# Side-chain substitutions in a minibinder for bacterial cysteine dioxygenase

The target is a bacterial cysteine dioxygenase.

Target sequence: MPTDCPGLADLIARLDRSVEAGDAAAITKAVKADLEEVLGTGALKLPAQFTVARPEAYARRLLYRDPAGRYSAIVMTWGPGQGTAVHDHGGLWCVEGVVDGEIAVTQYLVEPEADGYFCVTPIGALLAGTGSAGCLIPPTDHHVLANARPARASVTLHVYGGDLDDCTVFLPATPDGRYAATMKSLSFNV

Starting binder sequence: MIIANPSGNKLEVEYDKFIKTKKDLDEFKAEFAAEFPDYAEQFEIVGLPPLNPNATVLFFQRK

The two are predicted to dock like this:
Amino acid sequence: MPTDCPGLADLIARLDRSVEAGDAAAITKAVKADLEEVLGTGALKLPAQFTVARPEAYARRLLYRDPAGRYSAIVMTWGPGQGTAVHDHGGLWCVEGVVDGEIAVTQYLVEPEADGYFCVTPIGALLAGTGSAGCLIPPTDHHVLANARPARASVTLHVYGGDLDDCTVFLPATPDGRYAATMKSLSFNV
Amino acid sequence: MIIANPSGNKLEVEYDKFIKTKKDLDEFKAEFAAEFPDYAEQFEIVGLPPLNPNATVLFFQRK
């Protein structure tokens, strides 16, 4: 846990209240409002160790883990050209906000087919800027994130309803445009 | 039933059916365009929020 991170204590206090709001829909609505306020005002000042980009892939760094196991907060840093495949969030609710920069977000429907492949349909896309946040709850929690800044990193904050240790990734697999699922282990970067 | 709530460059749409498949999404788009043709021309879907047990809410943004 970082020893000097202005705004972190206030964020934790907000999240501690919001994760008690009720079901996943109530929790994610409250957490979204927390992120919009904290990130929109610039109150959270992350140390550089959380925001430095990795040249080979995006960075994933643990900011805070609730001792009661109700949620975790993770900082992700996206260098130029970095993004994800279509993925889920391991069965957890999540709320994701932009700390600094601009992220292209595309949401998908994912439907299993009888032969084990998946039909993957885009629902919509948006450019998410600093201070904005969005919610995802299974089973409609499939998306792609990509840094929309061509020459600068973007930084996001992700709150999950537990420890997100793995997720399912969907990759193009067939000539007719269907996808295959594979499990991806998620670890933290230095 | 579709309820459209405009606010500037954003439109929040309430829909009384779940959207889980491409067929559901296509059906919603057809119903929405039939009932709100001006909105369908001016706005595009940007997201499908978390499932609500009583309704689906879709987010749109002005094109």
């Amino acid at each position: 846990m970082p020893t000097d991170c202005p705004g972190l204590a206030d964020l934790i206090a907000r999240l501690d209240r919001s994760v008690e709001a009720g079901d996943a829909a109530a929790i994610t609505k409250a957490v979204k409002a927390d992120l919009e306020e904290v990130l929109g005002t610039g109150a959270l000042k992350l140390p550089a160790q959380f925001t430095v980009a990795r040249p080979e892939a995006y960075a994933r760094r643990l900011l805070y883990r609730d001792p009661a196991g109700r949620y975790s907060a993770i900082v992700m840093t996206w260098g130029p050209g970095q993004g994800t495949a279509v993925h889920d969030h391991g069965g957890l609710w999540c709320v994701e906000g932009v700390v600094d920069g601009e992220i292209a977000v595309t949401q998908y429907l994912v439907e299993p087919e009888a032969d084990g492949y998946f039909c993957v349909t885009p629902i919509g896309a948006l450019l998410a800027g600093t201070g904005s946040a969005g919610c995802l709850i299974p089973p409609t929690d499939h998306h792609v994130l990509a840094n929309a800044r061509p020459a600068r990193a973007s930084v996001t904050l992700h709150v999950y309803g537990g420890d997100l240790d793995d997720c399912t990734v969907f990759l193009p697999a067939t000539p007719d445009g269907r996808y295959a699922a594979t499990m991806k282990s998620l670890s933290f970067n230095v | 039933m579709i309820i459209a709530n405009p606010s500037g460059n954003k439109l929040e749409v309430e829909y009384d059916k779940f959207i889980k498949t491409k067929k559901d999404l296509d059906e919603f788009k057809a119903e929405f365009a039939a009932e709100f043709p001006d909105y369908a021309e001016q706005f595009e879907i940007v997201g499908l929020p978390p499932l609500n047990p009583n309704a689906t809410v879709l987010f749109f943004q002005r094109k």

All structures and binding outcomes here are computational predictions, not measurements.

## N5T+L51K

Variant N5T+L51K shows a large loss in predicted affinity. Binder N5, in the first strand, has no stable target contact, while L51, in the third, rests against the target's P139 and T140. The variant cannot be placed reliably on the target, so either substitution could be responsible. The starting sequence remains the working design.

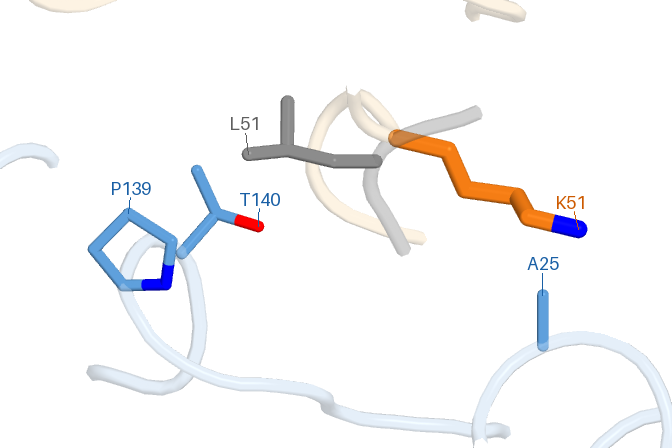
L51K overlaid on the earlier pose near target A25, P139 and T140, with the old side chain gray, the new one orange and target residues blue. These views use one predicted model apiece and draw its polar contacts as dashes; a bond that most other predictions lack is treated as absent in the text.

## K20I+V46F

K20I+V46F is predicted to weaken binding and is dropped. The binder's loop residue K20 only grazes target L109 and E111, but V46, in the third strand, sits against target A125 and L126. A phenyl ring may be too bulky there, though the variant's position is too uncertain to show a clash.

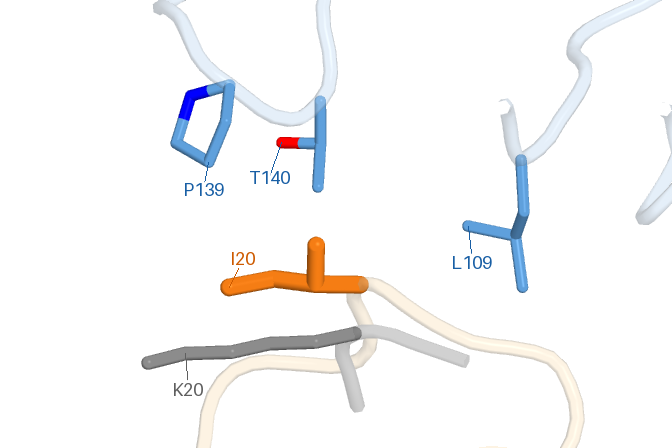
K20I with target L109, P139 and T140.

## I45L+L51K

When you put I45L+L51K into the binder, predicted affinity rises, and this becomes the working design. In the third strand, L45 retains the isoleucine's hydrophobic contact with target I123, while K51 gives up the leucine's contacts with target P139 and T140. These contacts do not explain the gain. Lysine is evidently acceptable at 51 here, so either N5T caused the earlier loss or I45L compensates for L51K.

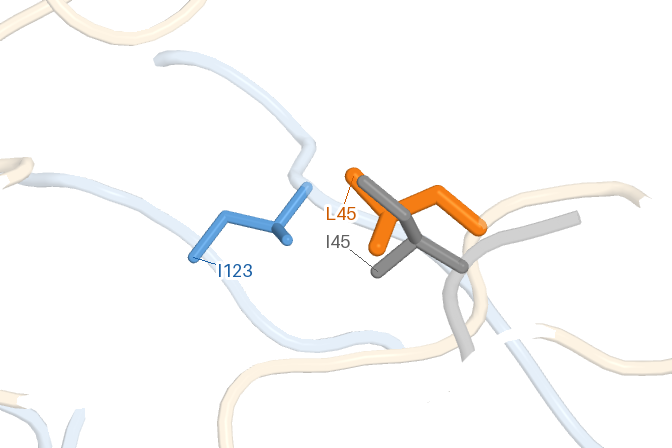
I45L beside target I123.

## I19R+P50L

Carrying I19R+P50L, the binder is expected to be much weaker than the working design. Its loop residue I19 brushes target L109, and P50, in the third strand, lies against target C135 and I137. No dependable binding mode emerges for the variant. Losing proline's backbone rigidity or adding a charge beside a leucine could each be costly.

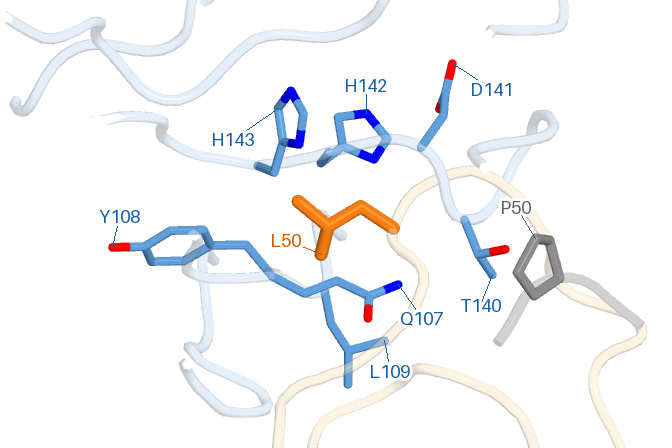
P50L overlaid on the earlier pose among target Q107, L109, T140 and H142.

## L25M+P50R

Variant L25M+P50R suffers a steep drop in predicted affinity and is set aside. Binder L25, in the first helix, meets target L109. Methionine keeps that position nonpolar but makes it more flexible, while arginine brings a long, charged chain to where P50 meets target C135 and I137. The new contacts are unresolved, but replacement of P50 is a shared suspect with the previous variant.

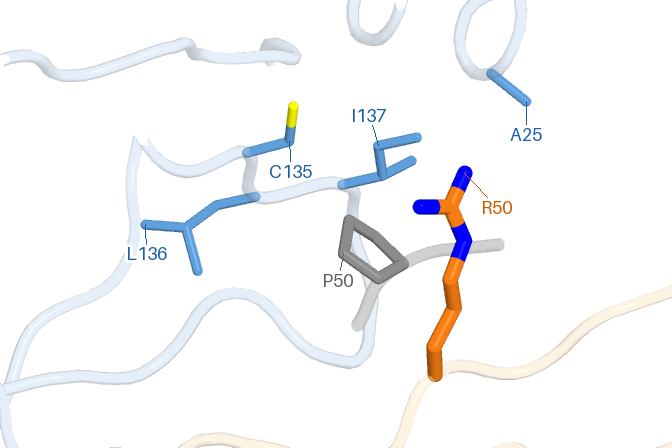
P50R overlaid on the earlier pose near target A25, C135, L136 and I137.

## T21H+K22Q

T21H+K22Q greatly weakens modelled binding and is not kept. Binder T21, in the loop before the first helix, touches target E111. The helix residue K22 forms a backbone hydrogen bond with E111 and leans on target T121. The variant's placement is uncertain, but glutamine removes a positive charge near a glutamate, and histidine may crowd the threonine's site.

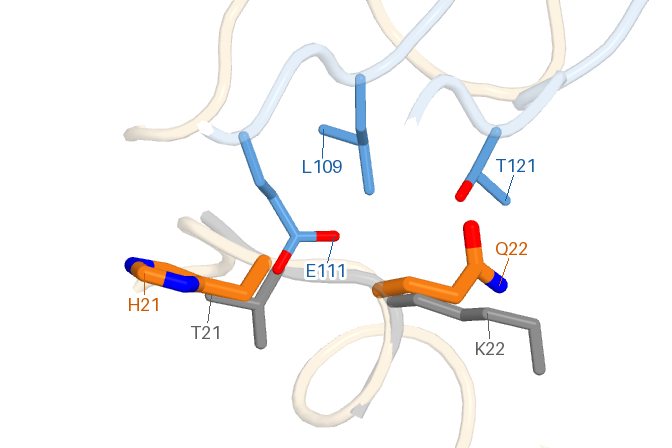
T21H+K22Q overlaid on the earlier pose with target L109, E111 and T121.

## L25F+L48F

With L25F+L48F in the binder, predicted affinity falls sharply, so both leucines stay. Binder L25 contacts target L109, while L48, in the third strand, contacts target I123 and makes a backbone hydrogen bond with target Q107. The variant has no trustworthy bound arrangement. Both sites remain hydrophobic, which suggests a problem of size or shape at one or both.

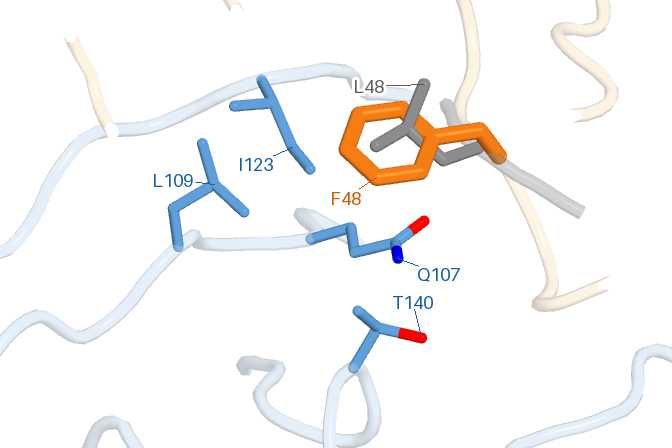
L48F with target Q107, L109, I123 and T140.

## L25A+P53L

Carrying L25A+P53L, the binder is predicted to be far weaker than the working design. Alanine removes most of the side chain that reaches target L109, whereas the binder's loop residue P53 has no lasting contact to lose. L25A is thus the likelier cause, although the variant cannot be positioned well enough to tell.

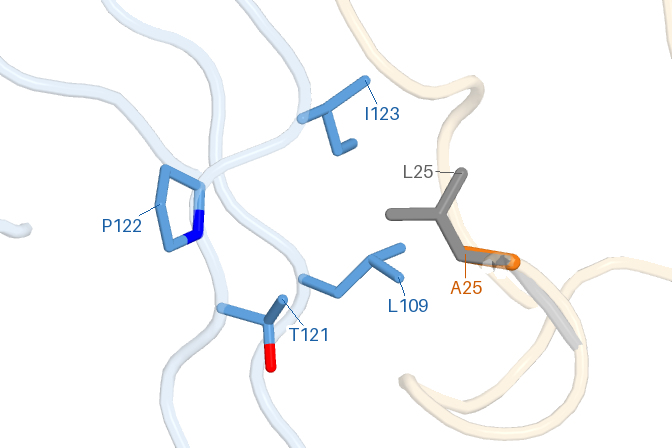
L25A overlaid on the earlier pose near target L109, T121, P122 and I123.

## G47M+P53E

Variant G47M+P53E gains predicted affinity and becomes the working design. Binder G47, in the third strand, only skims target Q107 and I123, whereas methionine extends a nonpolar side chain to target L126. Binder V46 also gains a backbone-to-backbone hydrogen bond with target A125, and P50 adds contact with target L136. E53, like the proline, has no persistent contact. A better-seated strand plausibly explains the gain, but neither substitution is tested alone.

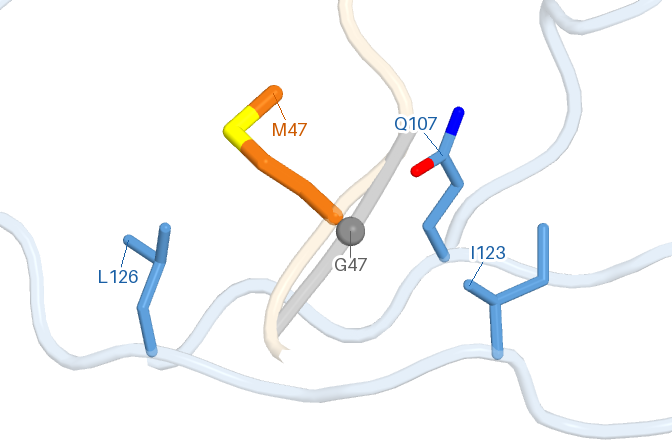
G47M with target Q107, I123 and L126.

## L25T+M47R

L25T+M47R is predicted to weaken binding severely and is discarded. It makes two hydrophobic binder positions more polar: 25, facing target L109, and 47, facing target L126. The resulting complex is too uncertain to inspect. Methionine, phenylalanine, alanine and threonine at 25 all accompany large losses, suggesting that leucine's particular shape matters, though each comes with a second substitution.

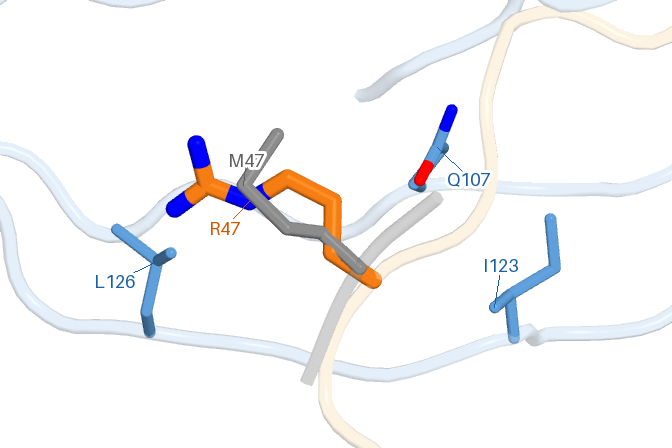
M47R overlaid on the earlier pose near target Q107, I123 and L126.

## I19E+K20M

When I19E+K20M goes into the binder, predicted affinity drops steeply, and the working design stands. Both loop residues lightly touch target L109, and K20 also grazes target E111. Such faint contacts hardly explain the loss, and the variant's own are undetermined. One possibility is electrostatic, since the pair adds a negative charge and removes a positive one near E111.

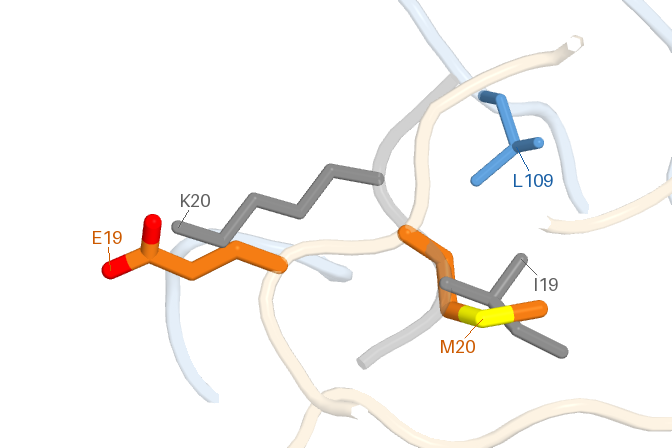
I19E+K20M overlaid on the earlier pose beside target L109.

## V46I+P50S

Carrying V46I+P50S, the binder is expected to bind much less tightly than the working design. Binder I46 lies against target A125 and L126 but lacks the valine's backbone hydrogen bond with A125. Binder S50 keeps contact with target I137 but loses C135 and L136. The third strand appears to loosen at two points, and the separate costs are unknown.

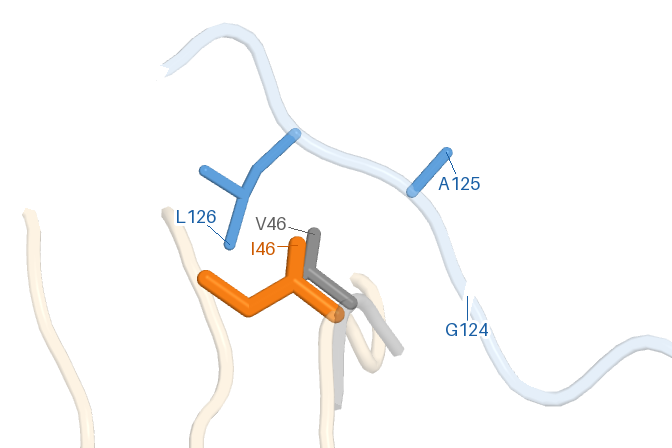
V46I with target G124, A125 and L126.

## K22Y+V46T

Variant K22Y+V46T brings a large loss in predicted affinity and is not carried forward. Tyrosine removes the binder's positive charge near target E111 and T121, as glutamine did. Threonine preserves the branched shape of V46 but brings a hydroxyl toward the nonpolar target residues A125 and L126. Either could be unfavorable, and no reliable complex is available to distinguish them.

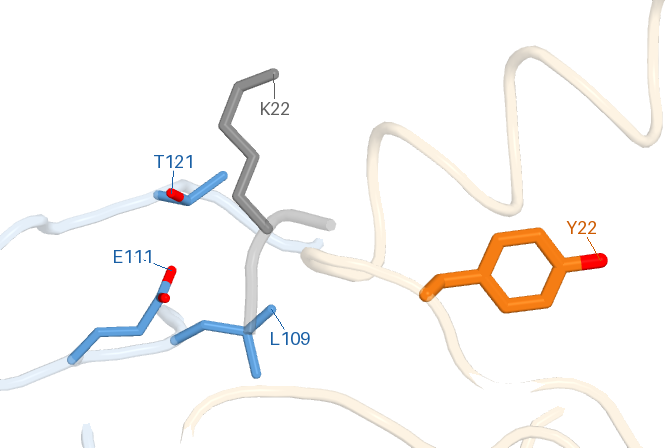
K22Y overlaid on the earlier pose with target L109, E111 and T121.

## E27R+P49I

E27R+P49I greatly improves predicted binding and becomes the working design. Binder position 27, in the first helix, has no stable target contact before or after. In the third strand, P49 has none either, but I49 reaches target I137.

The interface also shifts. Binder F18 and K20 gain contact with target P139, and L48 with target T140. Meanwhile, V46 loses its hydrogen bond with target A125, and P50 loses target C135 and L136. Those interactions are therefore dispensable in this setting, so their loss may not fully explain V46I+P50S. New hydrophobic contact around the target's 137–140 loop is a plausible source of the gain, though the charge reversal at 27 may contribute.

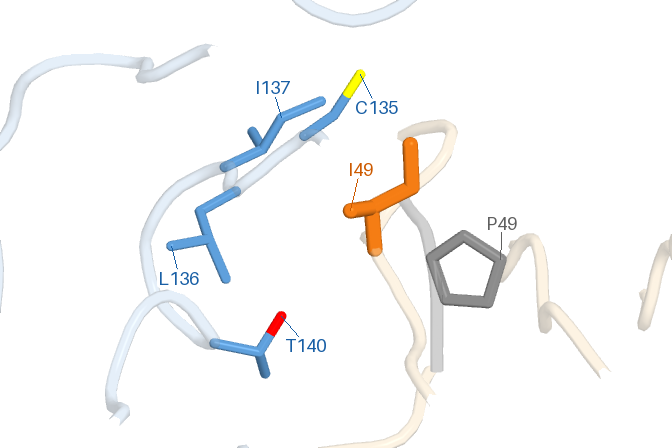
P49I with target C135, L136, I137 and T140.

## M1G+Q61R

When you introduce M1G+Q61R, predicted affinity holds about level, and the working design is unchanged. Neither methionine nor glycine at the binder's N-terminus engages the target consistently. Binder Q61, in the fourth strand, brushes target L126, and arginine gives up that marginal contact. Both positions appear peripheral.

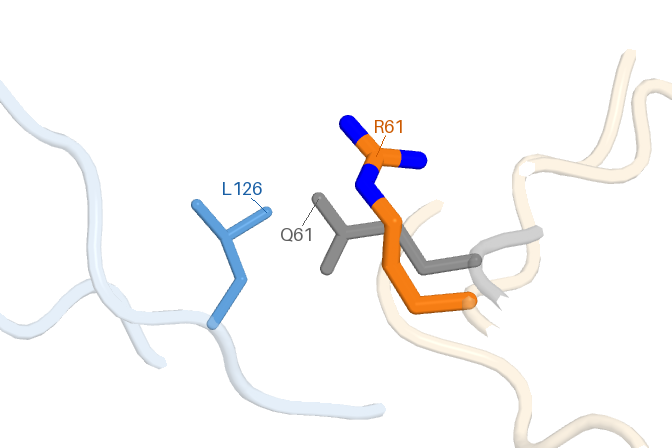
Q61R near target L126.

## T21I+I49V

Carrying T21I+I49V, the binder is predicted to be far weaker than the working design. Isoleucine at 21 removes a hydroxyl next to target E111, and valine at 49 shortens the side chain that reaches target I137. With no credible placement for the variant, either or both may be to blame.

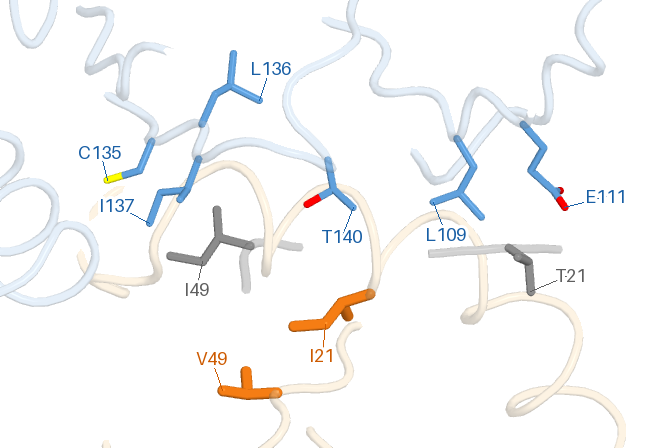
T21I+I49V overlaid on the earlier pose near target L109, E111, I137 and T140.

## I19G+P50A

Variant I19G+P50A loses predicted affinity and is not adopted. Binder position 19 grazes target T140 as either isoleucine or glycine. A50 trades the proline's contact with target I137 for a backbone hydrogen bond with T140, and binder K51 gains contact with target A25. These additions apparently fail to offset the lost contact or the greater flexibility at both substituted positions.

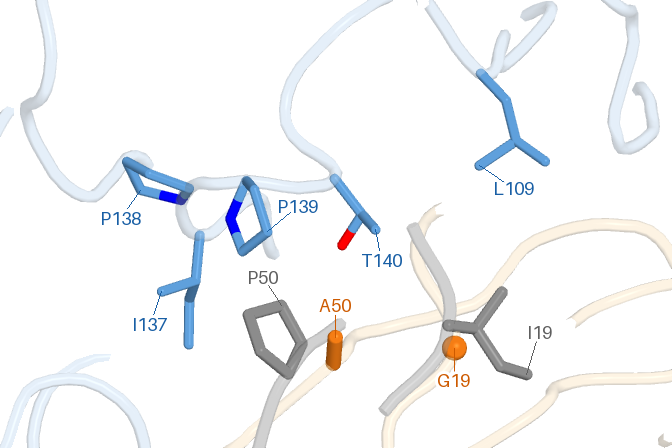
I19G+P50A with target L109, I137, P138, P139 and T140.

## What the target wants from a binder

The best design carries E27R+I45L+G47M+P49I+L51K+P53E. It is predicted to bind far better than the starting sequence, with a confidently modelled interface.

Final binder sequence: MIIANPSGNKLEVEYDKFIKTKKDLDRFKAEFAAEFPDYAEQFELVMLIPKNENATVLFFQRK

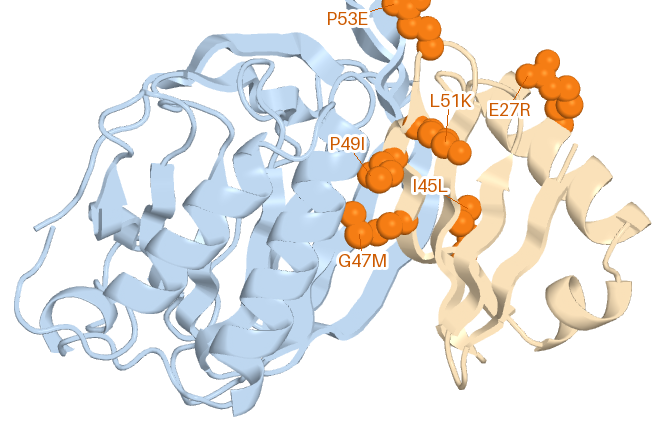
The final complex, with the target pale blue, the binder pale orange and side chains that differ from the start as orange spheres.

The predictions favor a nonpolar third strand spread across the target's strands and the neighboring loop. Binder L45 and L48 meet target I123, V46 meets A125 and L126, and I49 and P50 meet I137. L48 also touches target T140 and forms a backbone hydrogen bond with Q107. Methionine at 47 accompanies a gain, although its contact with target L126 is not a steady feature of the final model.

Along the binder's first helix and the preceding loop, the models favor leucine at 25 against target L109 and I123, a small polar threonine at 21 beside E111, and lysine at 22 by E111 and T121. Binder F18 and K20 cover target P139. Positions 27, 51 and 53 accept charged residues and make no lasting contact.

The predictions argue against aromatic bulk at binder positions 25, 46 and 48, added polarity at 25, 46 and 47, a shorter side chain at 49, removal of the charge at 22, and replacement of I19, T21 or P50. Because substitutions come in pairs, these preferences are inferences, best supported at L25 and P50, where chemically diverse replacements all accompany weaker predicted binding.